Side-chain changes in a minibinder against a DUF4398 domain protein

The target was a DUF4398 domain-containing protein from a Pseudobdellovibrionaceae bacterium: MFIFIATACETIPPPLESYTLARTAIVYATKVKAARYSPGNWHKAENYFRQAERMFRNKEYEKADKLFKLARDHAEKAENIARLKIQAETGGY

The starting minibinder had 92 residues: MEEEMKKQLDSAFDKVIDRLVENEELSEEEGLEILFALFKQVEEVLEEMIPPSEEVEELIEYIKEQAPVQAKKFAKKYKARKKKRKKKKKKQ

The binder's first two helices lay along a mostly helical site. This ran from the target's Pro13–Pro15 loop and nearby Leu16, Tyr19 and Phe56, past Thr20, Arg23 and Thr24, to Tyr28. All structures and outcomes were computed, so every effect on binding is a prediction. Each trial changed the baseline, the best binder so far.

1. Changing alanine 12 to lysine, leucine 20 to isoleucine, leucine 26 to tyrosine and leucine 38 to alanine made predicted binding far weaker. No reliable pose emerged, so the cause was uncertain. Ala12, in helix 1, had fitted against target Glu17 and Thr20, and Leu38, in helix 2, against target Arg23 and Thr24. Crowding the former site or emptying the latter could have been responsible.

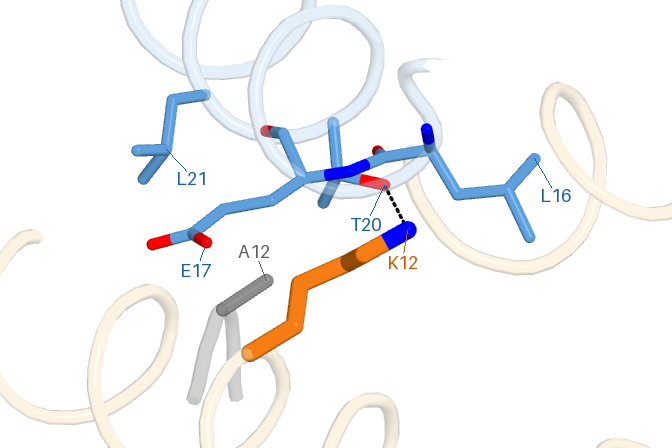
Alanine 12 to lysine near target Glu17 and Thr20, with the old side chain gray, the new one orange and target residues blue. These views use one predicted model apiece and draw its polar contacts as dashes; only those that persist from model to model count as bonds in the text.

2. Valine 45 to phenylalanine, in helix 2, was expected to help. Both side chains touched target Tyr19 and Phe56, but the larger ring probably filled this aromatic patch better. Despite some lost contacts with target Tyr28, Phe45 entered the baseline.

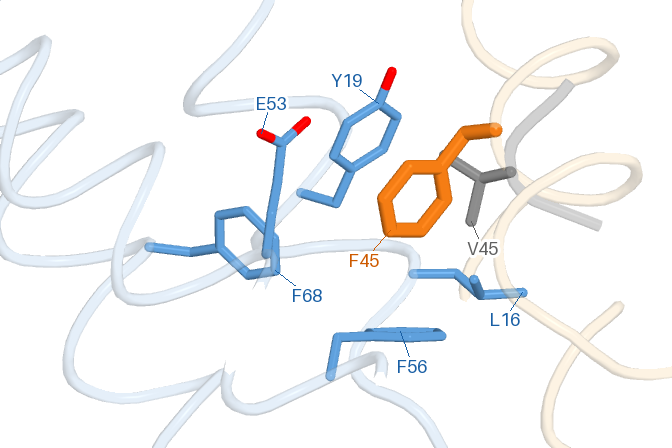
Valine 45 to phenylalanine near target Leu16, Tyr19, Phe56 and Phe68.

3. With glutamine 41 to aspartate and valine 42 to alanine, both in helix 2, the design scored below the baseline. Asp41 formed a salt bridge with target Arg23 but no longer packed against it, and Ala42 lost valine's contact with target Thr20. The charge pair apparently did not repay the lost packing.

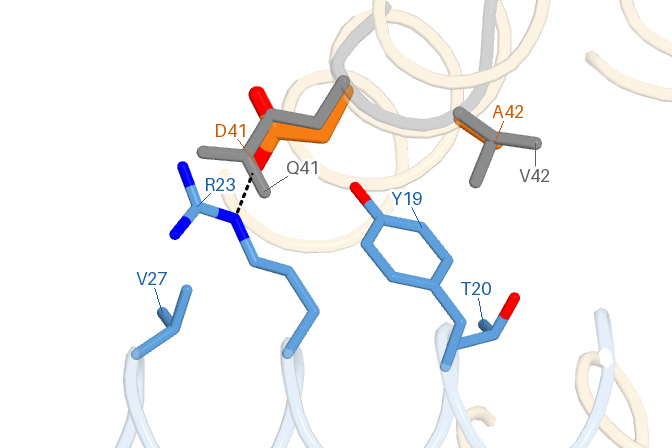
Glutamine 41 to aspartate and valine 42 to alanine near target Tyr19, Thr20 and Arg23.

4. Glutamine 41 to glutamate left predicted binding about the same. The backbone hydrogen bond to target Tyr19 survived, while packing on target Arg23 disappeared, suggesting that this contact alone mattered little.

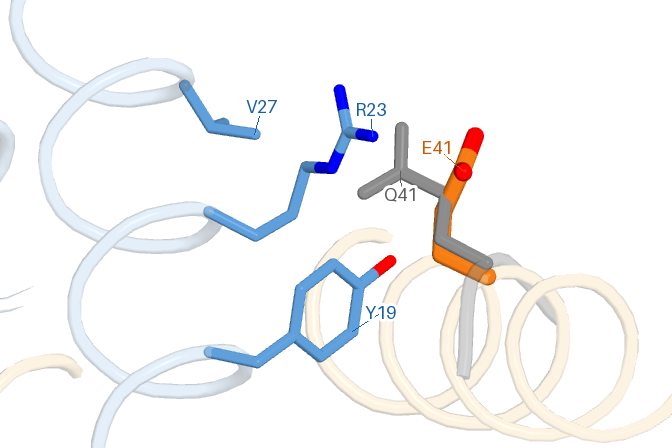
Glutamine 41 to glutamate near target Tyr19 and Arg23.

5. Leucine 9 to glutamine, valine 42 to proline, phenylalanine 45 to tyrosine and glutamate 48 to glycine together scored far below the baseline. The pose shifted. In helix 1, Gln9 traded packing on target Leu16 for a hydrogen bond to Thr20, while Tyr45 lost target Phe56. Proline and glycine may also have destabilized helix 2.

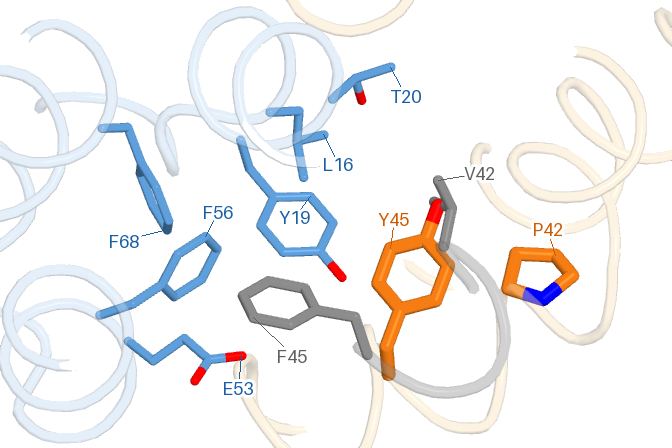
Phenylalanine 45 to tyrosine and valine 42 to proline near target Tyr19, Thr20 and Phe56.

6. Serine 11 to threonine with glutamine 41 to glutamate scored level with the baseline. Thr11, in helix 1, rested against target Glu17 where serine had made a hydrogen bond. Glu41 this time paired with target Arg23, without net benefit.

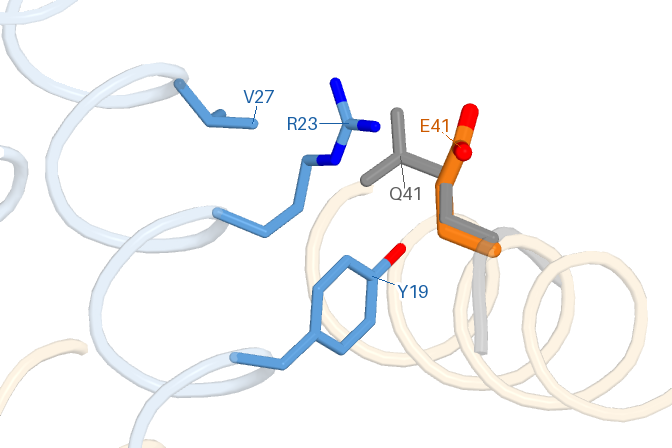
Glutamine 41 to glutamate beside target Tyr19, Arg23 and Val27.

7. Glutamate 54 to proline was expected neither to help nor to hurt. Neither residue made lasting contact with the target, and the position lay at the start of helix 3, where proline is often tolerated.

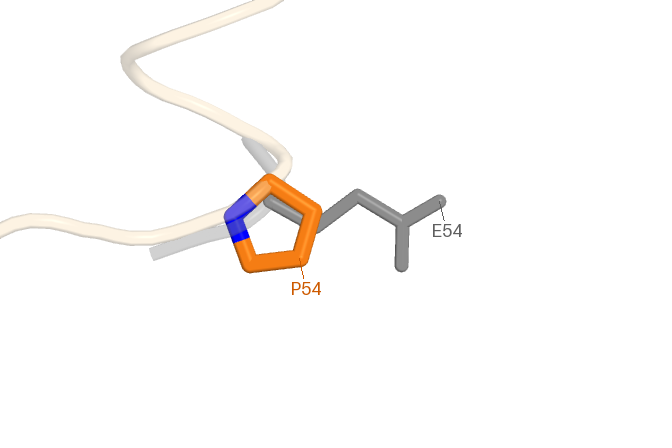
Glutamate 54 to proline, with no target residue close enough to draw.

8. Predicted binding was weaker with glutamine 8 to arginine and isoleucine 34 to arginine. Gln8, in helix 1, had hydrogen-bonded to the target backbone at Pro14, Leu16 and Glu17, whereas arginine only leaned on Glu17. In helix 2, Arg34 placed a positive charge beside target Lys31. Either effect could have been costly.

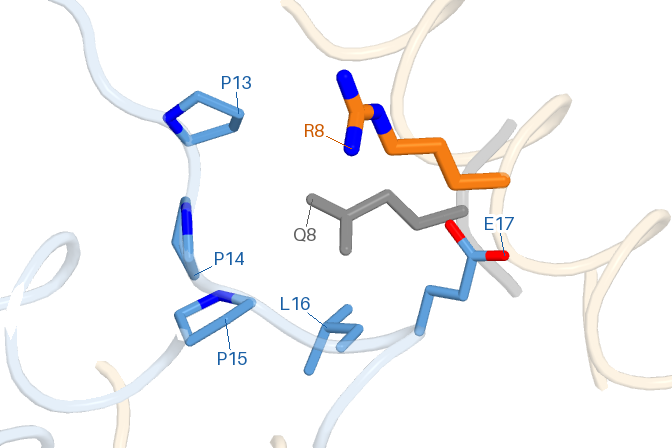
Glutamine 8 to arginine near target Pro14, Leu16 and Glu17.

9. Proline 51 to glutamate, in the loop after helix 2, made no appreciable difference to predicted binding. Glu51 gained a salt bridge with target Lys59, but such pairs at an interface's edge often add little because water competes for both charges.

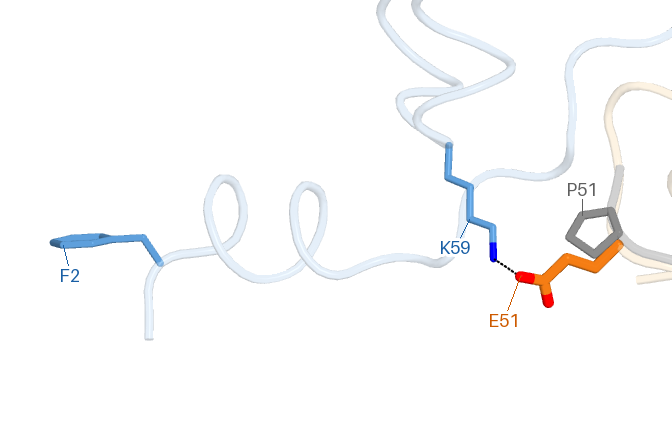
Proline 51 to glutamate near target Phe2 and Lys59.

10. Glutamine 8 to valine, arginine 19 to phenylalanine, isoleucine 34 to methionine and proline 51 to valine were together expected to hurt. Val8 could not keep the hydrogen bonds to the target backbone. Phe19, in helix 1, packed on target Thr24 and Tyr28 but gave up salt bridges to Glu76 and Glu79. New nonpolar contacts, including Met34 on target Val27, apparently did not compensate.

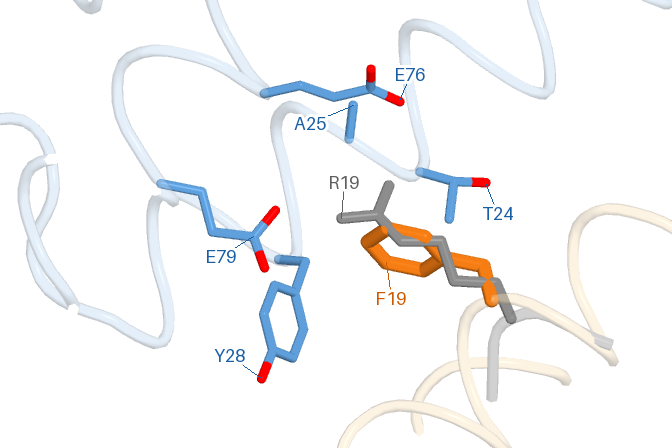
Arginine 19 to phenylalanine near target Tyr28, Glu76 and Glu79.

11. After changing leucine 46 to methionine in helix 2, the design scored about the same. Both residues packed against target Leu16, suggesting that this spot accepted different nonpolar shapes of similar size.

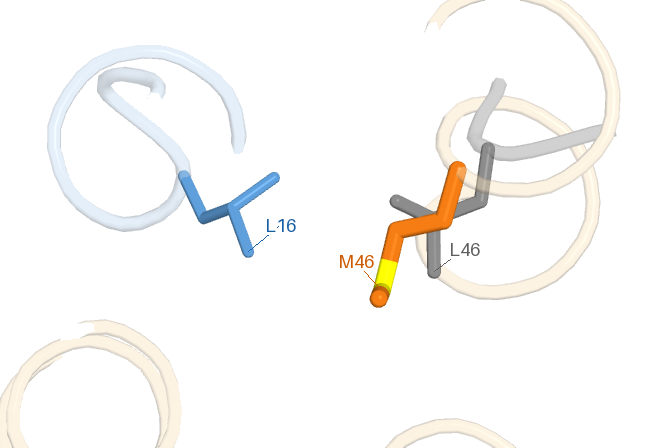
Leucine 46 to methionine beside target Leu16.

12. Alanine 12 to tyrosine, asparagine 23 to valine, leucine 38 to glutamate and methionine 49 to histidine gave far weaker predicted binding. Tyr12 reached target Leu21 and hydrogen-bonded to Thr24, but left Glu17. Glu38 replaced packing with a salt bridge to target Arg23. His49, ending helix 2, kept target Phe56 but lost Glu53 and Arg57. Lost nonpolar packing plausibly outweighed the new polar bonds.

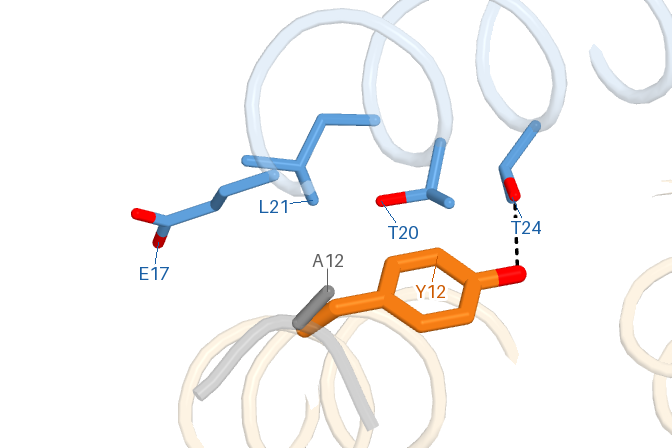
Alanine 12 to tyrosine near target Glu17, Thr20, Leu21 and Thr24.

13. The combination of glutamate 4 to serine, arginine 19 to glutamate, leucine 38 to phenylalanine and proline 51 to glutamate scored far below the baseline. Ser4, early in helix 1, scarcely reached target Pro13. Glu19 paired with target Arg72 but faced the like charge of Glu76, and Phe38 exchanged target Arg23 for Val27. Glu51 had been neutral alone, so the other changes were likelier causes.

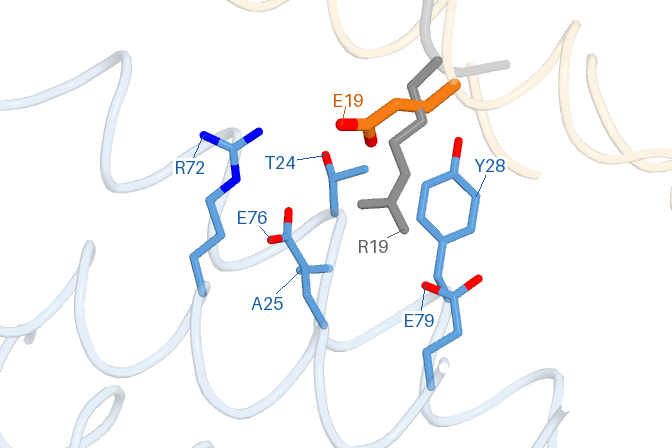
Arginine 19 to glutamate near target Arg72, Glu76 and Glu79.

14. Methionine 5 to isoleucine with leucine 9 to alanine, both in helix 1, weakened predicted binding. Both original residues had covered target Leu16. Ile5 retained only target Pro14, and Ala9 merely grazed Leu16, probably leaving that hydrophobic side chain less buried.

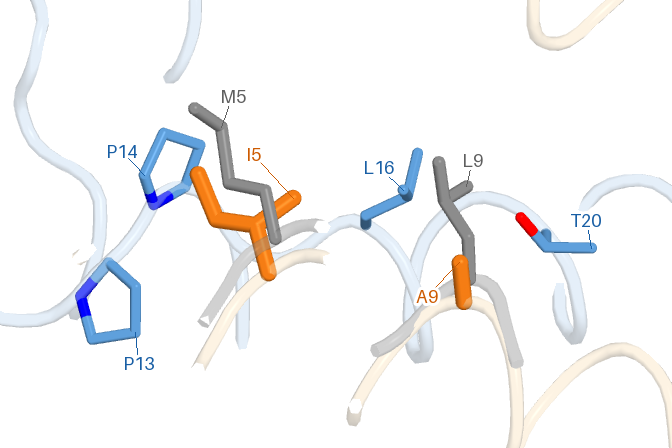
Methionine 5 to isoleucine and leucine 9 to alanine near target Pro14 and Leu16.

15. Glutamine 8 to glutamate, lysine 15 to tyrosine, arginine 19 to glutamine and glutamate 55 to tryptophan were expected to hurt greatly. Glu8 lost its hydrogen bonds and sat near the like charge of target Glu17. Tyr15 and Gln19 gave up helix 1's salt bridges to target glutamates. Trp55, in helix 3, reached target Pro14, but apparently could not offset the poorer charge match.

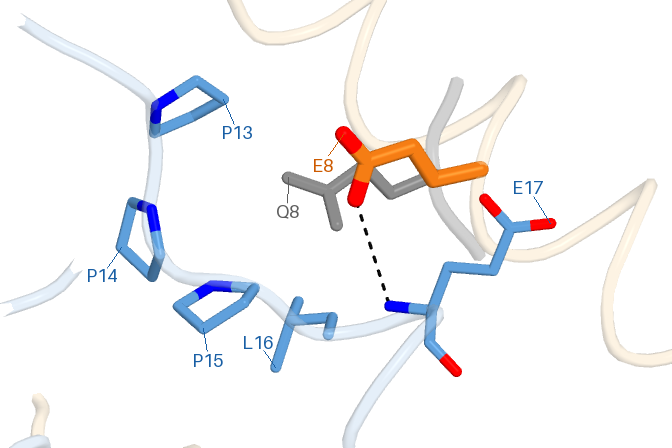
Glutamine 8 to glutamate near target Pro14, Leu16 and Glu17.

16. Isoleucine 34 to leucine, alanine 37 to serine, leucine 46 to isoleucine and glutamate 48 to aspartate, all in helix 2, made predicted binding stronger. Leu34 added contact with target Val27, Ile46 stayed on target Leu16, and Asp48 formed a salt bridge with target Arg57, which glutamate had only brushed. Ser37 made no lasting contact, while binder Phe45 now also reached target Leu16. No single change could be credited, and all four joined the baseline.

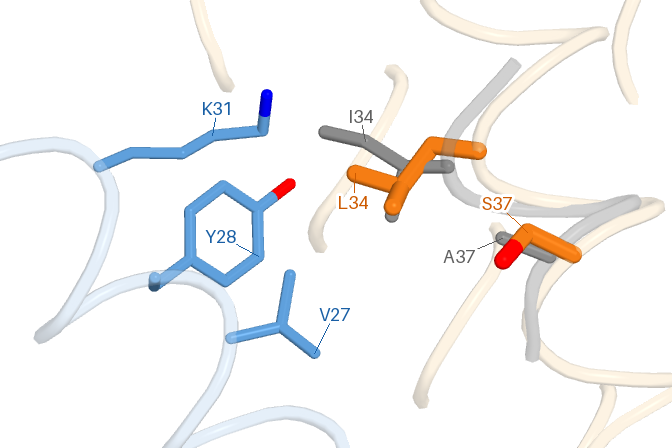
Isoleucine 34 to leucine and alanine 37 to serine near target Val27, Tyr28 and Lys31.

17. With glutamine 8 to tyrosine and phenylalanine 45 to tryptophan, predicted binding was far weaker. Tyr8 lay against target Pro13 and lost the backbone hydrogen bonds. Trp45 kept the aromatic contacts and hydrogen-bonded to target Glu53, but left Leu16. It may have been too bulky, although the loss of Gln8 could have explained the decline.

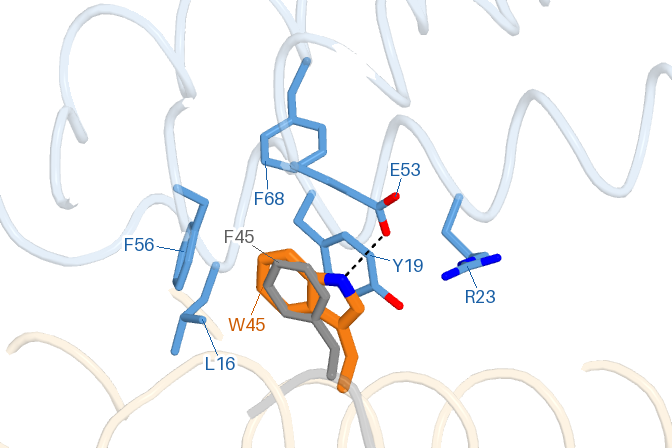
Phenylalanine 45 to tryptophan near target Leu16, Tyr19, Glu53, Phe56 and Phe68.

18. Leucine 20 to alanine with lysine 91 to asparagine scored above the baseline, and both were carried forward. Position 20, in helix 1, only skimmed target Tyr28 before and after, and position 91, in helix 3, made no lasting contact. The contacts did not explain the gain.

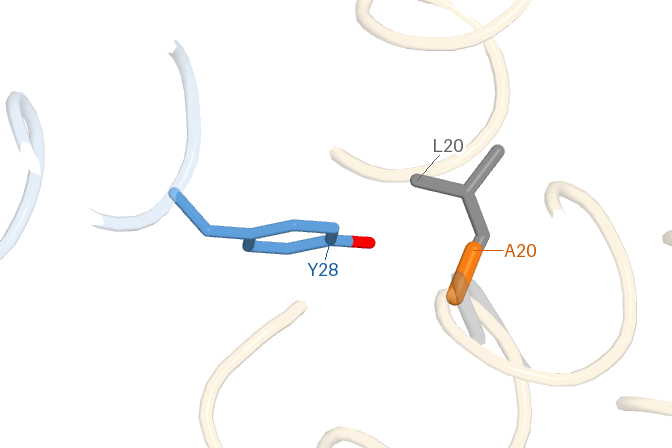
Leucine 20 to alanine beside target Tyr28.

19. Valine 16 to isoleucine, glutamine 41 to glutamate, valine 42 to alanine and isoleucine 50 to leucine left predicted binding essentially unchanged. Ile16, in helix 1, stayed on target Thr24, and Leu50, in the loop, on target Pro14 and Phe56. Glu41 paired with target Arg23, while Ala42 drew away from target Thr20. This suggested that alanine alone had not caused the decline in trial 3.

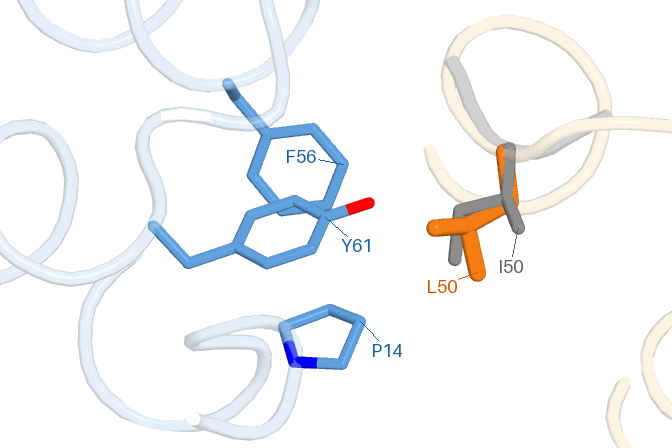
Isoleucine 50 to leucine near target Pro14, Phe56 and Tyr61.

The best design came from trial 18 and scored far above the start. It carried Ala20, Leu34, Ser37, Phe45, Ile46, Asp48 and Asn91: MEEEMKKQLDSAFDKVIDRAVENEELSEEEGLELLFSLFKQVEEFIEDMIPPSEEVEELIEYIKEQAPVQAKKFAKKYKARKKKRKKKKKNQ

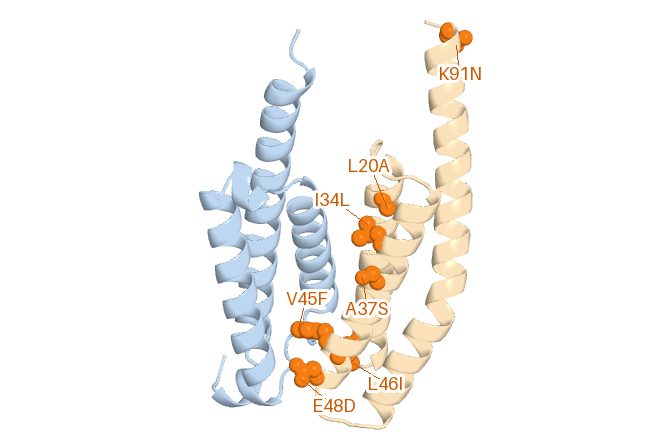
The final complex, with the target pale blue, the binder pale orange and side chains differing from the start as orange spheres.

The predictions favored a hydrophobic cover over target Leu16, Tyr19, Phe56 and Phe68. Binder Phe45, the only improvement isolated by a single change, sat at its center, with Met5, Leu9, Ile46, Met49 and Ile50 around it. They also favored keeping Gln8 for hydrogen bonds to the target backbone, small Ala12 against target Thr20, and Leu38 against target Arg23 and Thr24. Positive side chains at binder positions 15 and 19 suited the target's glutamates. The evidence for these retained residues came from combined changes.

Positions 41, 46, 51 and 54 tolerated the single changes tried, and extra salt bridges did not reliably help. The modeled results argued against exposing target Leu16, trading nonpolar packing for polar bonds, putting proline or glycine within helix 2, and placing like charges beside target Glu17, Lys31 or Glu76.